Designing a minibinder for a Bacteroidales GIY-YIG nuclease family protein

The surface that the binder covers on this target, a GIY-YIG nuclease family protein from Bacteroidales, centres on the exposed face of a helix. Methionine, leucine and isoleucine form a hydrophobic strip there, bordered by polar and charged residues, and neighbouring loops add a phenylalanine. The 94-residue binder lays its second and third helices across this surface.

Target sequence: MASLNMVGPYLLTEHEINANVEFGRIGNYAFGYLNDKGVFIVRYVGRSDTNLHTKIMLGLIDNKKNPAKYRYEWFKFSYADTPIEAYIKECKNYHDFGGDRGKLLNITHPDSPDNLIKCPFCQ

Starting binder sequence: SVEAELARLEREVRRGKREIAAVIRASERSSGPALAALLREFNRLNFRIRQLYLSRIRLSPGPLEARYKAELEAFDAPIYRAVQRMLRGLRASQ

Predicted complex (target, then binder):
Amino acid sequence: MASLNMVGPYLLTEHEINANVEFGRIGNYAFGYLNDKGVFIVRYVGRSDTNLHTKIMLGLIDNKKNPAKYRYEWFKFSYADTPIEAYIKECKNYHDFGGDRGKLLNITHPDSPDNLIKCPFCQ
Amino acid sequence: SVEAELARLEREVRRGKREIAAVIRASERSSGPALAALLREFNRLNFRIRQLYLSRIRLSPGPLEARYKAELEAFDAPIYRAVQRMLRGLRASQ
Repeated sequence: MASLNMVGPYLLTEHEINANVEFGRIGNYAFGYLNDKGVFIVRYVGRSDTNLHTKIMLGLIDNKKNPAKYRYEWFKFSYADTPIEAYIKECKNYHDFGGDRGKLLNITHPDSPDNLIKCPFCQ
Repeated sequence: SVEAELARLEREVRRGKREIAAVIRASERSSGPALAALLREFNRLNFRIRQLYLSRIRLSPGPLEARYKAELEAFDAPIYRAVQRMLRGLRASQ
């Protein structure tokens, strides 16, 4: 069974982002919604190599412009110690939640930080 | 007008970036309680600048929106380095 291994979910609001996400931390995030059973349905996965707070705020702005398209109602996140660690986790989340099968709003596979490594989950 | 508001936001971003650069420079010569106070001021300025950038992004159509997103992400890199340096300085003073 696939797991994001993240904290949350938190409502995707400016208040919740500011209350829970430290500035200047790197790591991983996910956007989604809760189904009728309260299960977090993943819509998008990502990472930040510089500031998770920025990436999550940009998702909030996107969702405000078109909530029916995105359904970014909640978010989860986790911190990472290095960009390589965050890349590996982003790749794992992308494949585990069907990104290569069109199950996520992610259009493209995660980009490697400075082309340092390849995705360990691609064939 | 949207054009006038974007021009105003641009001026405020530039002003804020000058102010936070000055705080960053001061932090390089500071330690202990003085450094902690500068980090608080840094956080206040960073938050305001980011709100200004996000307002620009929200108001901007397609290609301009993409440009302003890229500008915010480019701003994040030196902010990340500054935060890490100040946190190291505070830990070293304990």

All structures and binding changes here are computed predictions, not measurements. Each candidate is compared with the reference, the best design so far, which at first is the starting binder. Mutations are always in the binder, and target residues are marked as such.

1. Mutation K69->N greatly weakens predicted binding relative to the reference. Binder K69, on helix 3, forms a salt bridge with target D62, and with asparagine there the binder cannot be placed reliably. Asparagine is shorter and neutral, so it plausibly lacks both the reach and the charge to pair with that carboxylate.

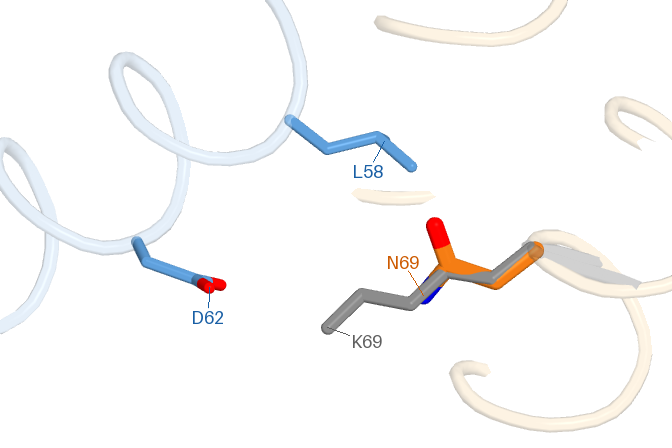
K69->N laid onto the earlier design's pose, with the old side chain in gray, the new one in orange and target L58 and D62 in blue. Each close-up shows one of several predicted models, with close polar atoms joined by dashes; the text counts only contacts that most of the models share.

2. If the binder takes on L45->I, its engagement with the target is expected to be preserved. Neither side chain makes a lasting target contact from this helix 2 position, and the two are alike in size and hydrophobicity. A tie does not replace the reference, so L45 stays.

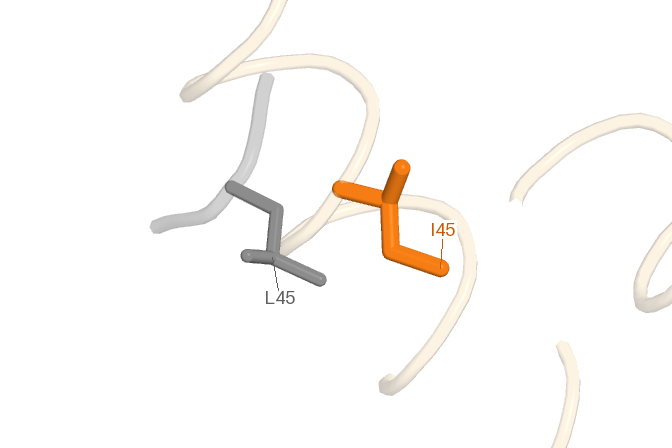
L45->I, with no target residue near enough to draw.

3. Versus the reference, the L54->M variant is predicted to be the weaker binder. Binder L54, on helix 2, rests against target M57 and I61, whereas the variant has no dependable docked arrangement. Methionine is also hydrophobic, which suggests that the strip prefers the compact, branched shape of leucine to a longer, more flexible chain.

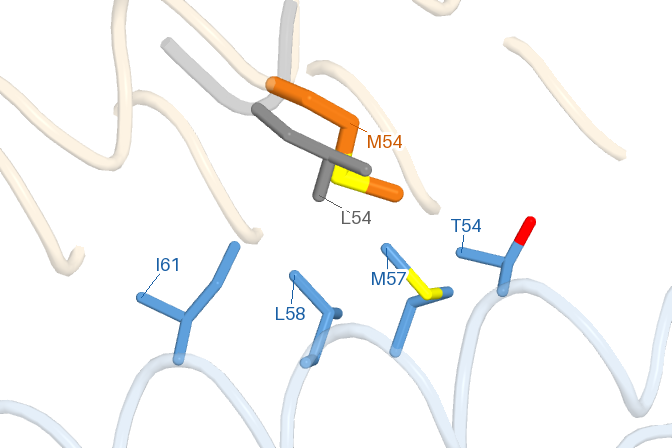
L54->M beside target T54, M57, L58 and I61.

4. Mutation S60->D leaves predicted binding about unchanged relative to the reference. This binder loop residue goes from grazing target K65 to making a backbone hydrogen bond with it. Elsewhere, binder R58 gains a salt bridge to target E14, and binder K69 settles against target L58. The added contacts bring no clear benefit, and S60 stays.

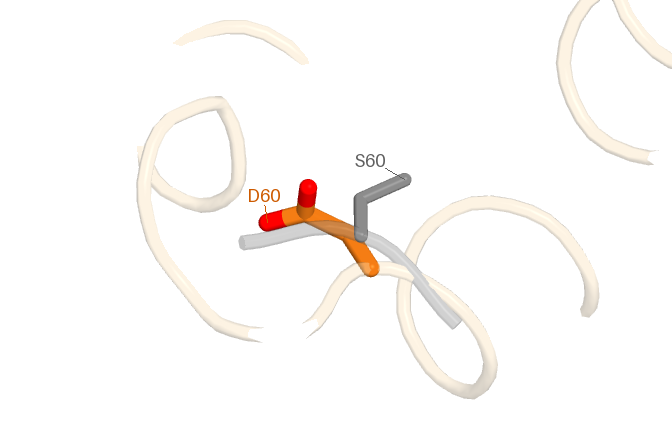
S60->D, with no target residue within drawing range.

5. If the binder takes on D76->T, its modelled engagement is severely impaired. Binder D76, on helix 3, lies against target N51 and T54 and hydrogen bonds to the latter. No trustworthy complex emerges with threonine. Although it can also form hydrogen bonds, its hydroxyl may be a poor substitute for a carboxylate at this polar patch.

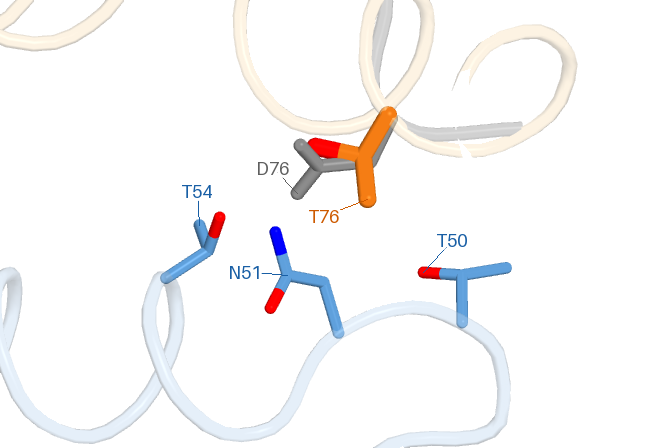
D76->T overlaid on the earlier design's pose, near target T50, N51 and T54.

6. Versus the reference, the L72->E variant is predicted to bind far more weakly. Binder L72, on helix 3, covers target T54, and glutamate leaves the binder's position uncertain. A likely reason is the cost of stripping water from a charged group where a nonpolar side chain used to fit.

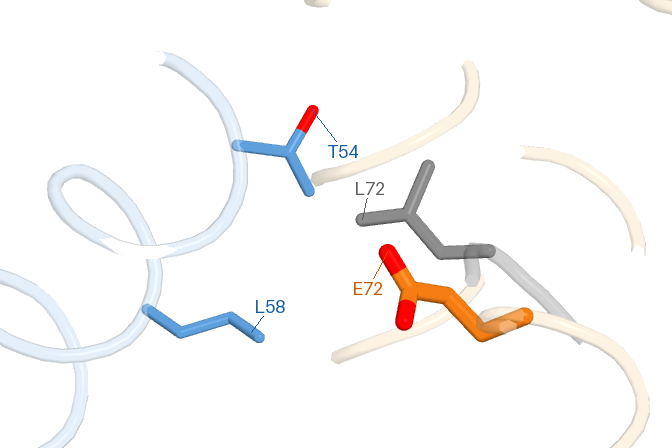
L72->E with target T54 and L58.

7. Mutation E73->H sharply weakens computed binding relative to the reference. Binder E73, on helix 3, makes a salt bridge with target K55, and the variant finds no convincing placement. Histidine is mostly uncharged at neutral pH, so it probably cannot replace the negative charge facing that lysine.

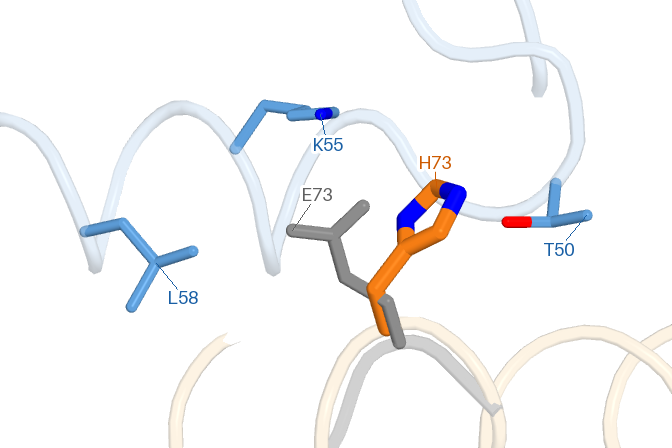
E73->H set onto the earlier design's pose, with target T50, K55 and L58.

8. If the binder takes on L54->K, its engagement is expected to be badly impaired. The leucine that meets target M57 and I61 gives way to a charged residue, and the docking becomes unreliable. The loss is larger than with methionine, consistent with a penalty for burying charge on top of one for changing shape.

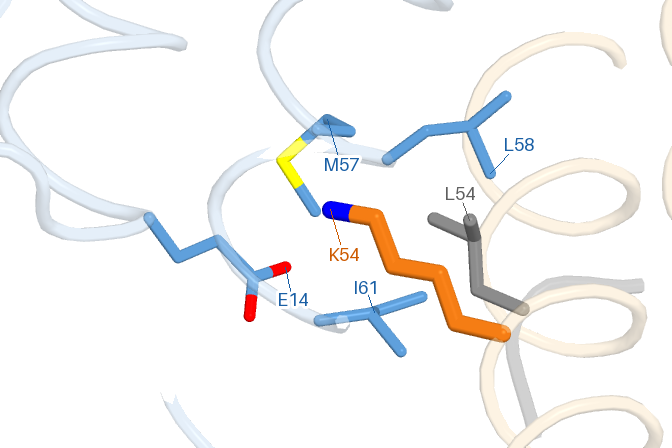
L54->K superposed on the earlier design's pose, among target E14, M57, L58 and I61.

9. Versus the reference, the P61->D variant is predicted to be much the stronger binder. Position 61 lies in the binder loop between helices 2 and 3, and neither residue holds a contact with the target, so contacts do not explain the gain. Replacing a rigid proline might let the loop position the helices better. This candidate becomes the reference.

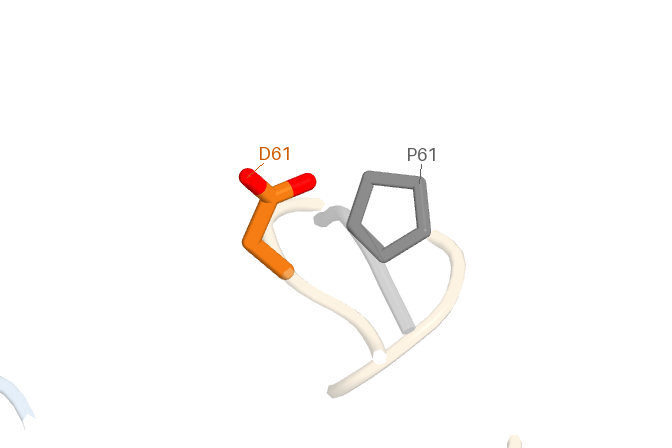
P61->D, with no target residue close enough to show.

10. Mutation A77->G leaves modelled binding essentially unchanged relative to the reference, which now carries D61. Binder A77, on helix 3, only brushes target T50, and glycine gives up that touch. Packing between binder E65 and target K65 also disappears. Both contacts seem dispensable, but without a gain A77 stays.

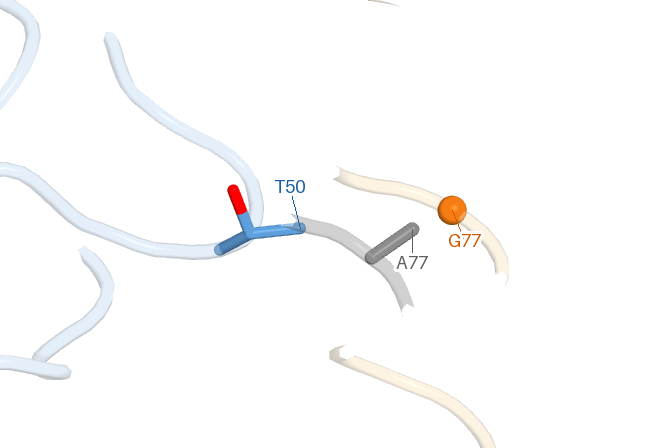
A77->G next to target T50.

11. If the binder takes on K69->Y, its predicted engagement is strongly impaired. The lysine that pairs with target D62 is removed, and no well-defined binding mode remains. Tyrosine has more reach than asparagine but no positive charge, so size and polarity appear insufficient here.

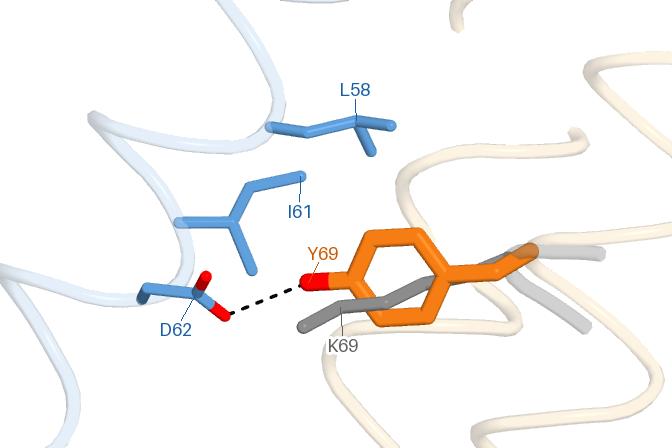
K69->Y with target L58, I61 and D62.

12. Versus the reference, the Y80->H variant is computed to be a far weaker binder. Binder Y80, on helix 3, sits against target I26 and T50, while histidine only skims target G24. Binder K69 and D76 gain packing with target L58 and N51 respectively, and binder E65 and E73 lose theirs with target K65 and L58. The smaller, more polar ring probably cannot cover the target loops as tyrosine does.

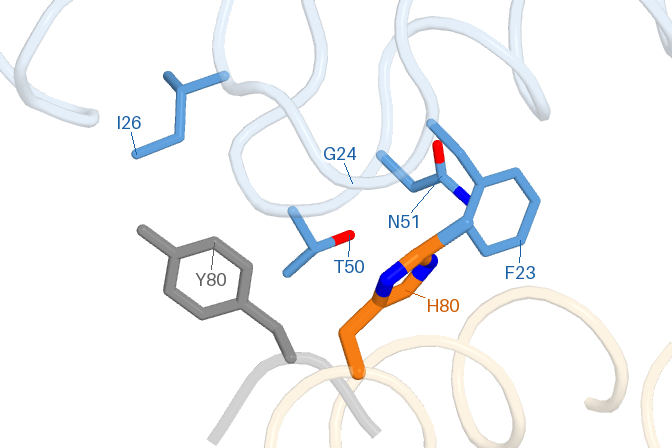
Y80->H among target F23, G24, I26, T50 and N51.

13. Mutation K69->M greatly weakens predicted binding relative to the reference. Methionine resembles lysine's long, flexible chain but cannot form the salt bridge to target D62, and the binder's placement is again uncertain. Three quite different neutral replacements fare alike, which points to positive charge as the feature that matters.

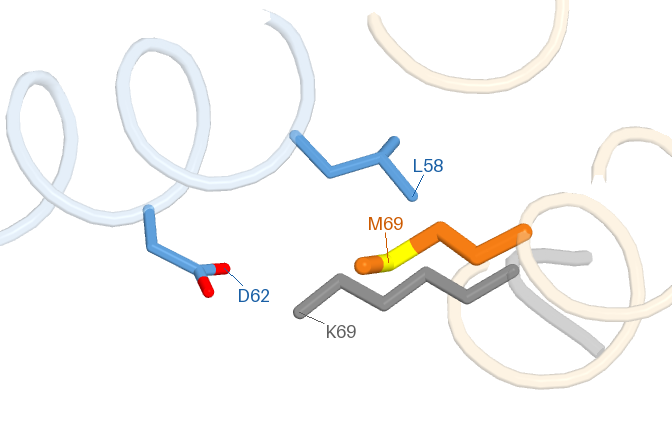
K69->M facing target L58 and D62.

14. If the binder takes on D76->L, its engagement is expected to be heavily impaired. In this reference, binder D76 hydrogen bonds to target T54, which a leucine side chain cannot do, and the variant yields no reliable complex. Together with the threonine result, this suggests a preference for aspartate's particular charge and geometry.

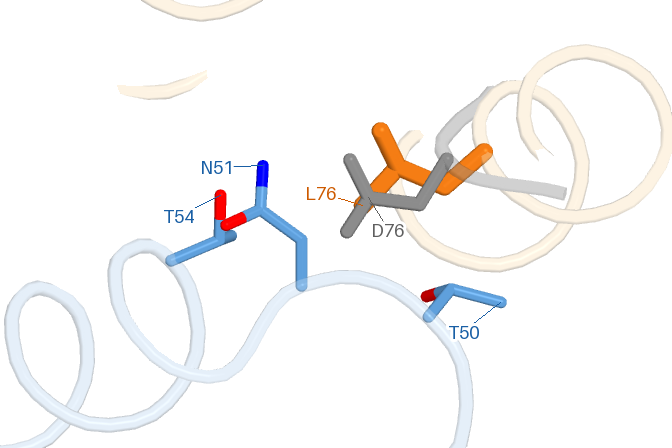
D76->L near target T50, N51 and T54.

15. Versus the reference, the N46->H variant is predicted to be the stronger binder. On binder helix 2, asparagine hardly reaches target F23, whereas histidine lies against it, plausibly because a flat ring suits an aromatic partner. Binder R50 also gains a hydrogen bond to target H53, and binder L54 and D76 gain packing with target L58 and T50 respectively. Binder I57, E65 and E73 lose packing with target I61, K65 and L58 respectively, so the benefit may involve a wider adjustment. H46 joins D61 in the reference.

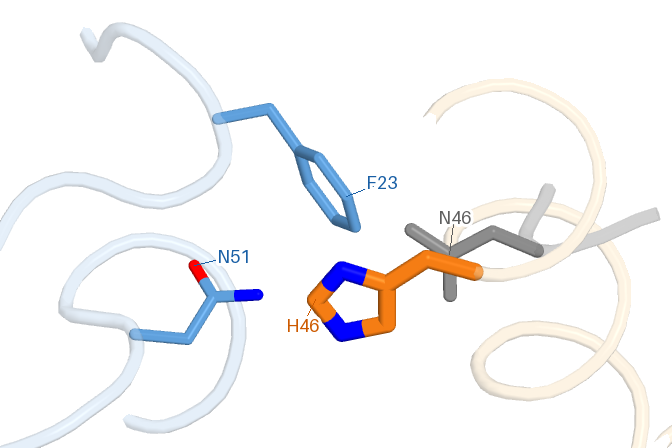
N46->H beside target F23 and N51.

16. Mutation I57->T steeply weakens modelled binding relative to the reference. Binder I57, on helix 2, leans on target L58 and makes a backbone hydrogen bond with target K65. The variant has no clear docking position. Since threonine retains the backbone groups, its smaller, more polar side chain at the hydrophobic strip is the likelier cause.

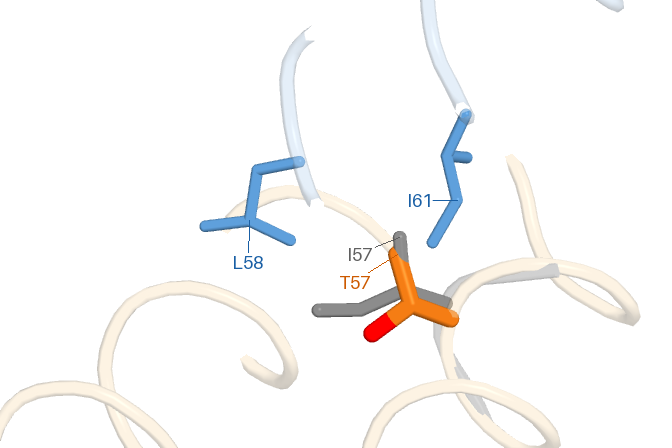
I57->T with target L58 and I61.

17. If the binder takes on R50->M, its engagement is predicted to be preserved. Binder R50, on helix 2, lies across target F23 and T54 and hydrogen bonds to target H53 and T54. Methionine keeps the packing without those bonds, while binder D76 gains a hydrogen bond to target T50. Arginine may therefore serve mainly through its nonpolar stem, though the new bond could be compensating. R50 stays.

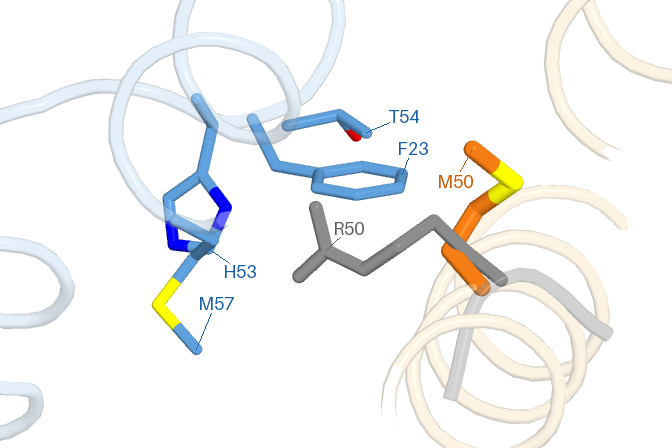
R50->M among target F23, H53, T54 and M57.

18. Versus the reference, the V83->R variant is expected to bind more strongly. Valine on binder helix 3 has no persistent target contact, while the longer arginine lightly touches target F23 and G24. Binder R58 also gains a salt bridge with target E14. That bridge appears without benefit in candidate 4, and the new touches are faint, so contacts explain the gain only in part. R83 is carried forward.

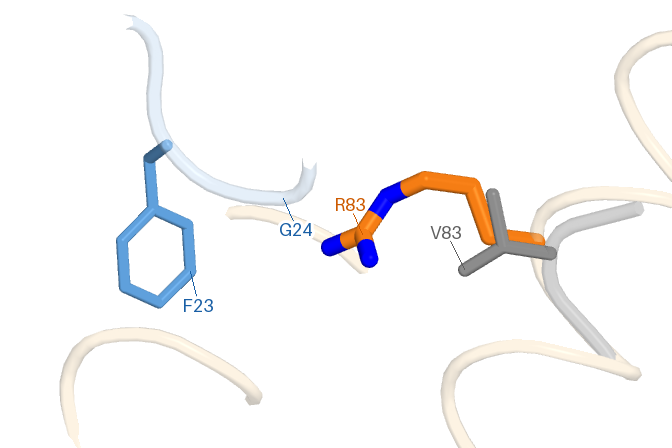
V83->R near target F23 and G24.

The best design overall is candidate 18, which carries N46->H + P61->D + V83->R. Its interface is modelled with confidence, and its predicted binding is far better than that of the starting binder.

Final binder sequence: SVEAELARLEREVRRGKREIAAVIRASERSSGPALAALLREFNRLHFRIRQLYLSRIRLSDGPLEARYKAELEAFDAPIYRARQRMLRGLRASQ

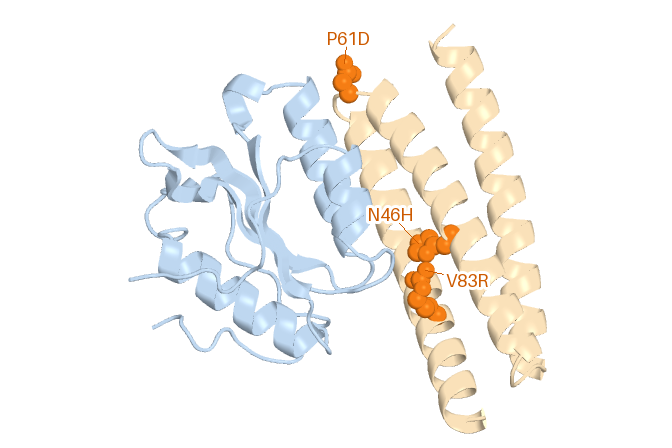
The whole final complex, with the target in pale blue, the binder in pale orange and the side chains that differ from the start as orange spheres.

Against this target, the predictions favor a hydrophobic centre with well-matched polar edges. In the centre, binder L54 and I57 supply branched nonpolar side chains for the strip of target M57, L58 and I61, and binder L72 covers target T54. Over the target loops, they favor rings: binder Y80 against target I26 and T50, and binder H46, alongside the untested F47, against target F23. Binder position 50 accepts either arginine or methionine as a long packing side chain.

At the edges, the predictions favor a positive charge at binder position 69, opposite target D62, and aspartate at binder position 76, near target T50 and T54. They also prefer glutamate to histidine at binder position 73, although its initial salt bridge to target K55 is not a steady feature of the final complex. Binder D61 and R83 help with little or no direct contact, so loops and the rim deserve attention too. The changes to avoid are charged or polar residues in the hydrophobic centre, even methionine in place of binder L54, histidine in place of binder Y80, and neutral replacements for binder K69, E73 or D76.